# A minibinder against the SSB domain of Treponema pallidum single-stranded DNA-binding protein

Target sequence: VNHVVLVGRLTRDAELKYTSAGGALCRFSVAINRRRKSGDDWVEEVNFFDIVLWGRQGEVISQYLIKGKQVAVEGELRQSRWEQEGQSRSKVEISATNVQLLG

Starting binder sequence: ESPERRRTRREAEFLDRVLRAVDREYRRRAAGEGPDPDEIVAEDEEAVATARRQLARLRRRLAQ

Here is the predicted structure of the unmutated complex.
């Protein structure tokens, strides 16, 4: 089973792109804050997760996906692998199946 | 049901599912079953609170 749910906010405005075949692709990043105890103190940590939203939903909502916008995201993890300058590279993104604007 | 009301229902159902998942994770961590039992992890509380208020608003619209 591969299923992800995130609730957080955008770190910057989303980018809307189109493939050569004309498919819409909306890319954005979601910040997830957490606090971790370190000794007697609390440390704030922020994790950033890359989201890809394909198709009409991405095309329609991208204009509202601005920096600081709060969202709920459902999707699955996707790993891409490729070679760059003779080195193996990899990247994990969340392929969103649903994104809902909050607020 | 109108297209607008159907969208509202789908949005409410999605947020309800999301918030149930958040609540399950909070309960797991409170029981010490998280991946690091020495860490207490708080979600983005502001975004979660916004989602809860939004769900309440959507449910009120559906009750009308």
């Amino acid at each position: 089973v591969n299923h992800v749910v995130l609730v957080g906010r955008l770190t910057r405005d989303a980018e809307l792109k189109y493939t050569s075949a004309g498919g819409a692709l909306c890319r954005f990043s979601v910040a997830i804050n957490r606090r971790r105890k370190s000794g007697d103190d609390w440390v704030e940590e922020v994790n950033f997760f890359d989201i890809v939203l394909w198709g009409r939903q991405g095309e329609v909502i991208s204009q509202y996906l601005i920096k600081g916008k709060q969202v709920a995201v459902e999707g699955e993890l996707r790993q891409s692998r490729w070679e760059q300058e003779g080195q193996s590279r990899s990247k994990v993104e969340i392929s969103a199946t649903n994104v809902q604007l909050l607020g | 049901e109108s297209p607008e009301r159907r969208r509202t229902r789908r949005e409410a159902e999605f947020l309800d599912r999301v918030l149930r998942a958040v609540d399950r994770e909070y309960r797991r961590r409170a029981a010490g079953e998280g991946p690091d039992p020495d860490e207490i992890v708080a979600e983005d509380e502001e975004a979660v609170a916004t989602a809860r208020r939004q769900l309440a608003r959507l449910r009120r619209r559906l009750a009308q």

All structures and changes in binding described here are predicted, not measured.

## The helices and the segment between them

Design 1 combines Phe14Asn, Glu45Gln and Glu46Leu. In the starting binder, Phe14 lies against target Ala72, Glu74, Asn98 and Gln100, Glu45 grazes target Arg35, and Glu46 forms a salt bridge with target Arg9. Computed binding goes down sharply, and no reliable pose emerges. Losing the aromatic packing, the salt bridge or both may be responsible.

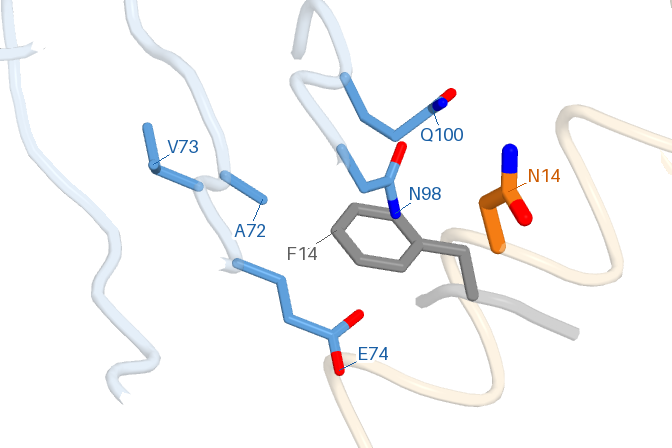
Phe14Asn, with the old side chain gray, the new one orange, and target Ala72, Glu74, Asn98 and Gln100 blue. In every panel, a dashed line is a polar contact in that particular model; a bond that most other predictions lack is treated as absent in the text.

Design 2 makes Glu39Asp, Ala42Glu and Leu58Asn in the starting binder. Loop residue Glu39 pairs with target Arg34 and rests on Arg36; Ala42 skims target residues 33–35, and Leu58 skims target Gln100. It comes out behind in the prediction. Its placement is uncertain, though the shorter aspartate may reach Arg34 less easily.

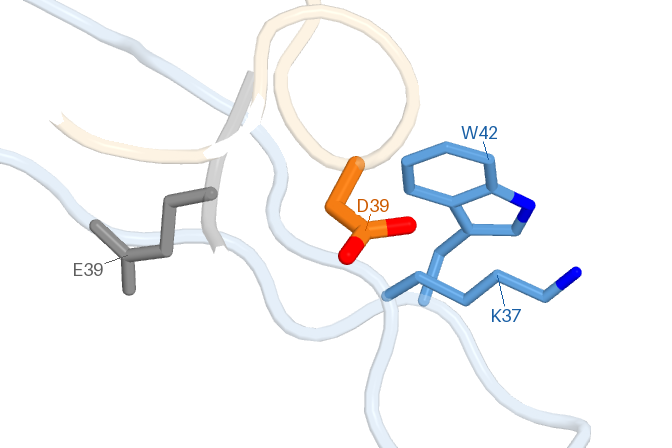
Glu39Asp near target Lys37 and Trp42, with the old binder overlaid on the new pose.

Design 3 carries Ile40Val, Asp44Ser and Glu46Asp. Ile40, on the binder's strand, contacts target Trp42, while both acids pair with target Arg9. Computed binding goes up, making this the running best. Asp46 keeps the salt bridge and adds a hydrogen bond to target Gln70, while Val40 and Ser44 make only light contact. One acid may be enough for Arg9, but no edit is isolated.

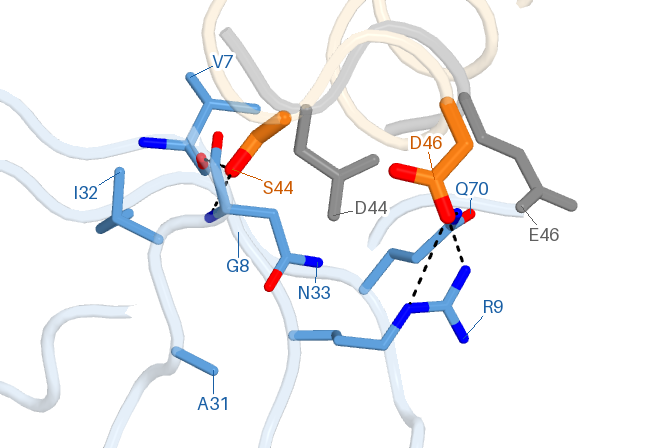
Asp44Ser and Glu46Asp with target Val7, Arg9, Asn33 and Gln70.

Design 4 adds Asp38Gln, Val41Glu and Ser44Trp. The old residues only brush the target: Asp38 at Arg36 and Lys37, Val41 at Arg35, and Ser44 around Val7 and Asn33. The result falls far behind in the prediction, without a dependable pose. Tryptophan may be too bulky for the space around position 44.

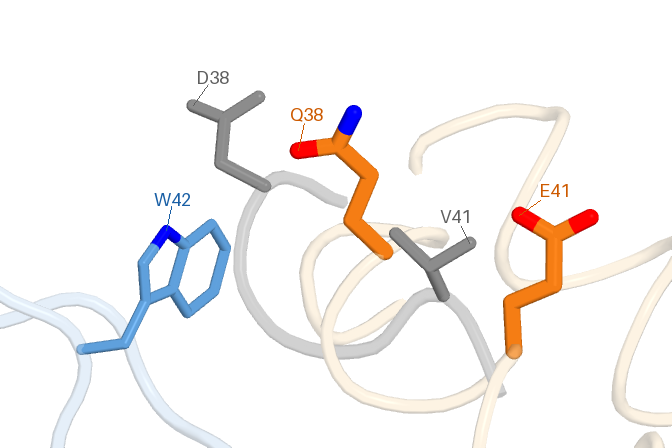
Asp38Gln and Val41Glu near target Trp42, with the old binder overlaid on the new pose.

Design 5 edits both helices, with Glu11Ser and Thr50Ile. Glu11 leans on target Gln100; Thr50 hydrogen-bonds to target Gln70 and touches Leu102. Computed binding drops steeply. The pose is unresolved, but isoleucine lacks threonine's hydroxyl, so a lost hydrogen bond is one plausible cause.

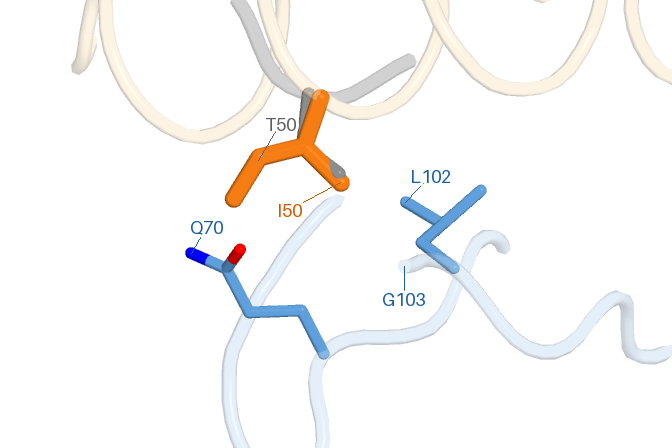
Thr50Ile with target Gln70, Leu102 and Gly103.

Design 6 pairs Glu11Gln with Ala42Phe. Glu11 contacts target Gln100, and Ala42 scarcely reaches target Asn33 and Arg35. This comes out ahead in the prediction, and both edits carry forward. Gln11 keeps its contact. Phe42 lies against target Arg35 and Trp42, and the backbones of binder Phe42 and Val40 hydrogen-bond to those of target Arg35 and Lys37, respectively. The ring may help settle the strand, although Gln11 could also contribute.

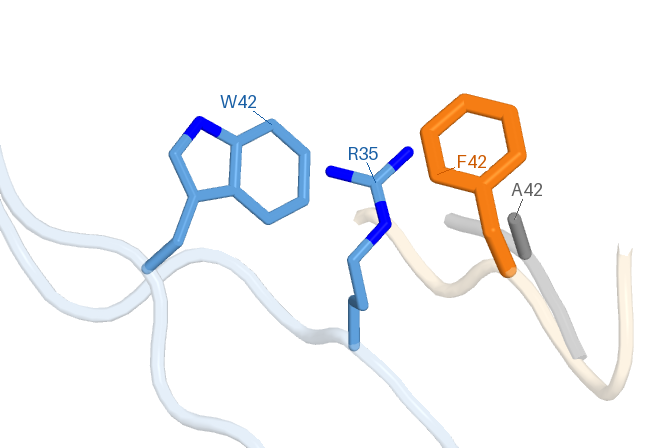
Ala42Phe with target Arg35 and Trp42.

## The strand and its target neighbours

Design 7 introduces Ser44Tyr and Glu45Arg. In the running best, Ser44 hydrogen-bonds to the target backbone at Val7 and Asn33, and Glu45 pairs with target Arg35. Computed binding goes far down, with no trustworthy placement. Tyrosine may crowd the backbone, and the new arginine may repel Arg35.

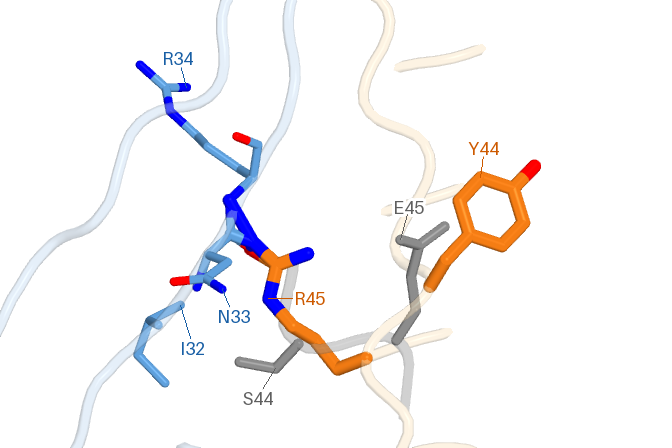
Ser44Tyr and Glu45Arg near target Ile32, Asn33 and Arg34, with the old binder overlaid on the new pose.

Design 8 makes Asp16Glu, Val41Ala and Glu43Phe. Asp16 has no lasting target contact, Val41 touches target Arg34, and Glu43 rests on target Ile32 and forms a salt bridge with Arg34. It comes out far ahead in the prediction and becomes the running best.

Phe43 now covers target Val7, Ala41 grazes target Val5, and Glu16 still has no steady partner. The strand also changes neighbours: its backbone bonds to target Arg35 and Lys37 give way to pairing with His3, Val5 and Val7. Binder Phe42 leaves target Trp42 for Val4, Leu6, Ile32 and Phe49, while binder Ala21 and Glu39 reach target Val5 and His3, respectively. Strand pairing with hydrophobic burial probably explains the gain, which cannot be assigned to a single edit.

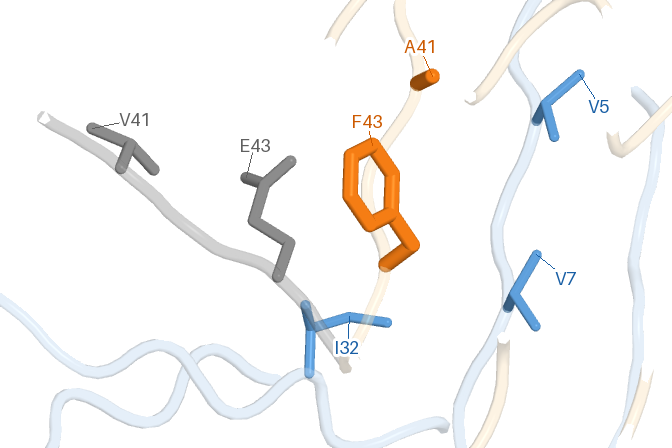
Glu43Phe and Val41Ala near target Val5, Val7 and Ile32, with the old binder overlaid on the new pose.

Design 9 tries Ser44Asp and Leu55Tyr. Ser44 bonds to the target backbone at Val7 and Asn33, whereas Leu55 makes no consistent contact. Computed binding falls a long way. Asp44 trades those bonds for a salt bridge with target Arg9, and Tyr55 finds no partner. The pose shifts, separating binder Ala21 and Glu39 from target Val5 and His3. The salt bridge seems a poor exchange for serine's fit.

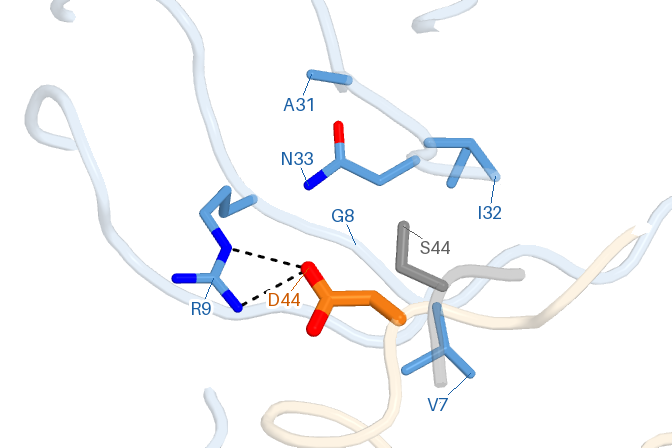
Ser44Asp with target Val7, Arg9 and Asn33.

Design 10 combines Pro37His, Ser44Val and Thr50Ser. Pro37 just reaches target Val1, Ser44 holds the target backbone, and Thr50 meets target Gln70 and Leu102. The prediction puts it far behind, with no settled pose. Valine cannot supply serine's side-chain hydrogen bond, and Ser50 lacks a methyl group for packing; either could matter.

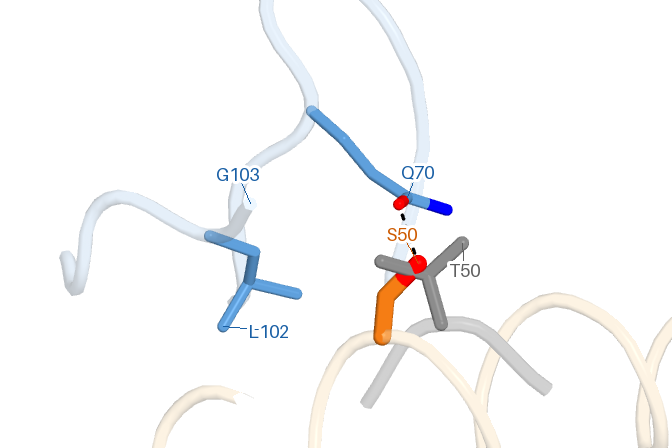
Thr50Ser with target Gln70, Leu102 and Gly103.

Design 11 carries Gln11Glu, Ser44Ala and Gln54Thr. Gln11 touches target Gln100, Ser44 links target Val7 and Asn33, and Gln54 bonds to the target backbone at Leu101 and Gly103 while resting on Leu102. Computed binding goes down heavily. In a shifted pose, Glu11 still touches Gln100, but Ala44 makes only a backbone bond to Asn33 and Thr54 reaches only Gly103. The missing hydroxyl at 44 and shorter reach at 54 are likely costs.

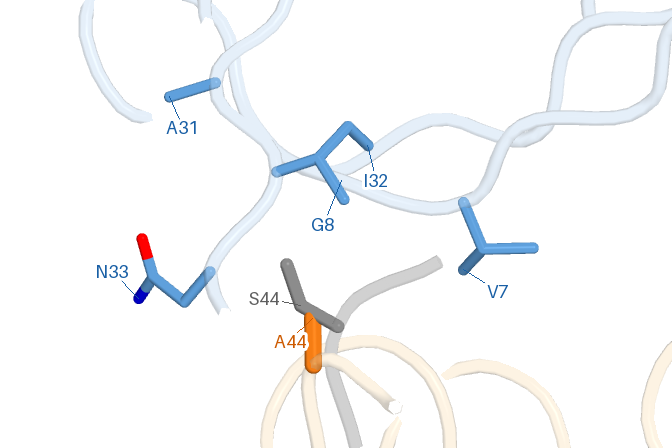
Ser44Ala with target Val7, Gly8 and Asn33.

Design 12 restores two starting residues through Phe43Glu and Ser44Asp. Phe43 covers target Val7, and Ser44 bonds to target Val7 and Asn33. It lands far behind in the prediction. Glu43 turns to target residues 33–35, Asp44 pairs with target Arg9, and binder Glu39 and Val40 lose target His3. The acids appear to draw the strand out of its pairing.

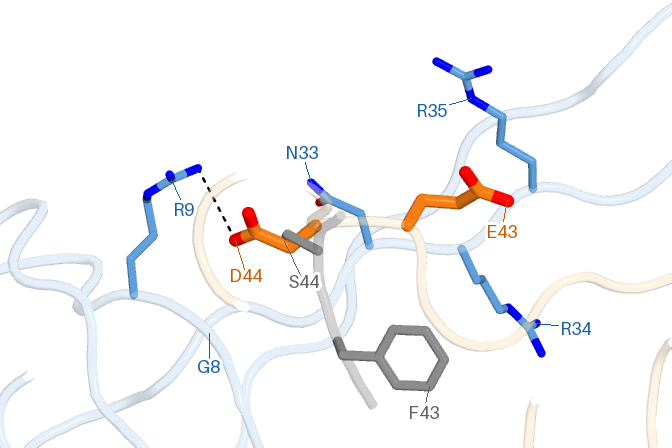
Phe43Glu and Ser44Asp near target Arg9, Asn33, Arg34 and Arg35, with the old binder overlaid on the new pose.

## The strand and the second helix

Design 13 makes Phe42Val, Thr50Met and Ala51Gln. Phe42 sits among target Val4, Leu6, Ile32 and Phe49; Thr50 bonds to target Gln70 and, like Ala51, touches target Leu102. Computed binding drops greatly, leaving the pose in doubt. Valine may underfill the hydrophobic patch, while the longer helix side chains may crowd Leu102.

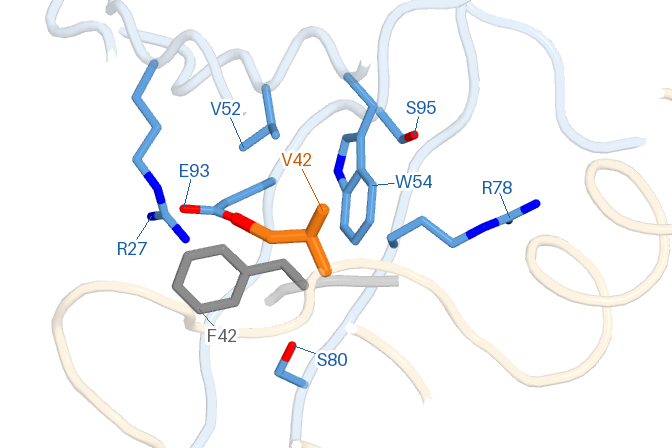
Phe42Val near target Val52, Trp54 and Arg78, with the old binder overlaid on the new pose.

Design 14 pairs Phe42Arg with Gln54Val, replacing the ring in that same patch and the amide that bonds to target Leu101 and Gly103. It trails far behind in the prediction and has no reliable pose. A charge probably suits the patch poorly, and valine's side chain cannot hydrogen-bond.

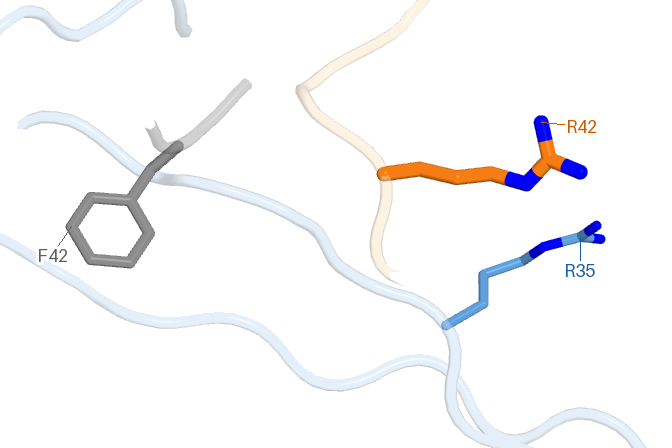
Phe42Arg near target Arg35, with the old binder overlaid on the new pose.

Design 15 combines Ser44Asp, Val48Ala and Gln54Thr. Ser44 bonds to target Val7 and Asn33, Val48 rests on target Val7, and Gln54 spans target residues 101–103. Computed binding goes down. Asp44 keeps serine's hydrogen bonds and adds target Arg9, but Ala48 hardly reaches Val7 and Thr54 retains only Gly103. The shorter side chains at 48 and 54 may account for part of the loss.

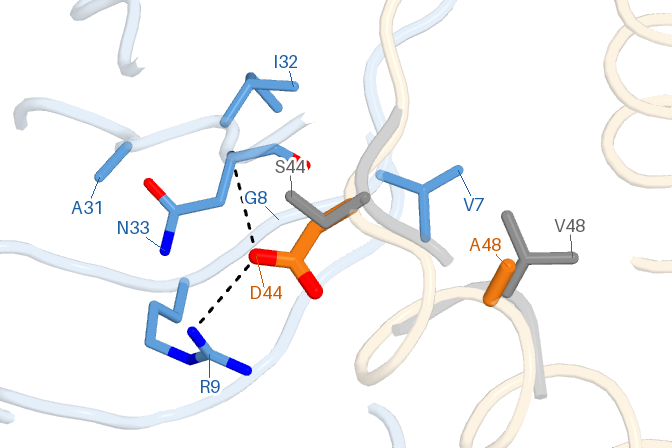
Ser44Asp and Val48Ala with target Val7, Arg9 and Asn33.

Design 16 carries Gln11Glu, Val40Ile and Ser44Asp. Gln11 touches target Gln100, Val40 pairs with the target backbone at His3 and Val5, and Ser44 bonds to target Val7 and Asn33. It comes out behind in the prediction. Glu11 keeps its contact, Ile40 moves to target residues 35–37, and Asp44 gains target Arg9 but loses Asn33. As in every Ser44Asp design, binder Glu39 leaves target His3, suggesting that aspartate disturbs the strand's alignment.

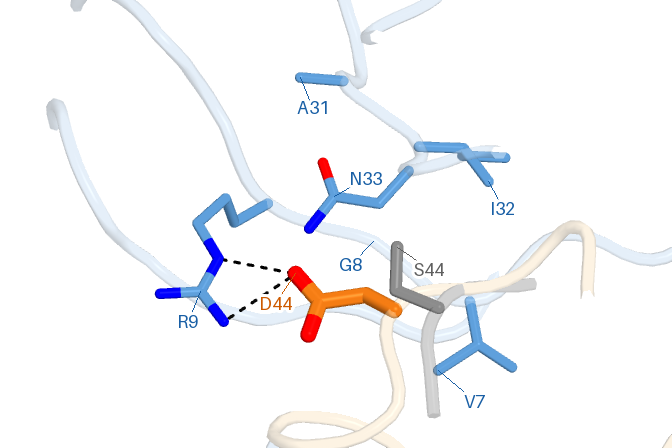
Ser44Asp with target Val7, Gly8, Arg9 and Asn33.

## The whole interface

Design 8 is the best overall, far ahead of the start in the prediction and with a confidently modelled interface. It carries Glu11Gln, Asp16Glu, Ile40Val, Val41Ala, Ala42Phe, Glu43Phe, Asp44Ser and Glu46Asp.

Final binder sequence: ESPERRRTRRQAEFLERVLRAVDREYRRRAAGEGPDPDEVAFFSEDAVATARRQLARLRRRLAQ

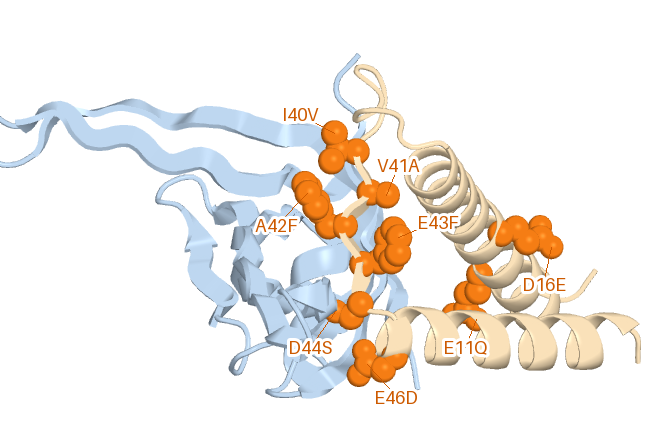
The final complex, with the target pale blue, the binder pale orange, and side chains that differ from the start as orange spheres.

The predictions favor a binder strand paired with target His3, Val5 and Val7. Val40 supplies backbone bonds, Phe42 fills the hydrophobic patch, and Phe43 covers target Val7. At position 44 they favor serine, small and able to hydrogen-bond to the target backbone, with nearby Asp46 serving target Arg9.

On the first helix, the favored design keeps aromatic Phe14 against target Ala72 and Gln100, Arg17 paired with target Glu74, and nonpolar Val18 and Ala21 on target Val5. On the second, it keeps Val48 on target Val7, compact Thr50 and Ala51 around target Leu102, and Gln54 reaching the target's terminal backbone.

Because the edits come in groups, individual preferences remain inferences. The predictions disfavor designs that remove the rings at 14, 42 or 43, replace Thr50, shorten Gln54, or make position 44 bulky, nonpolar or acidic, even when that adds a salt bridge.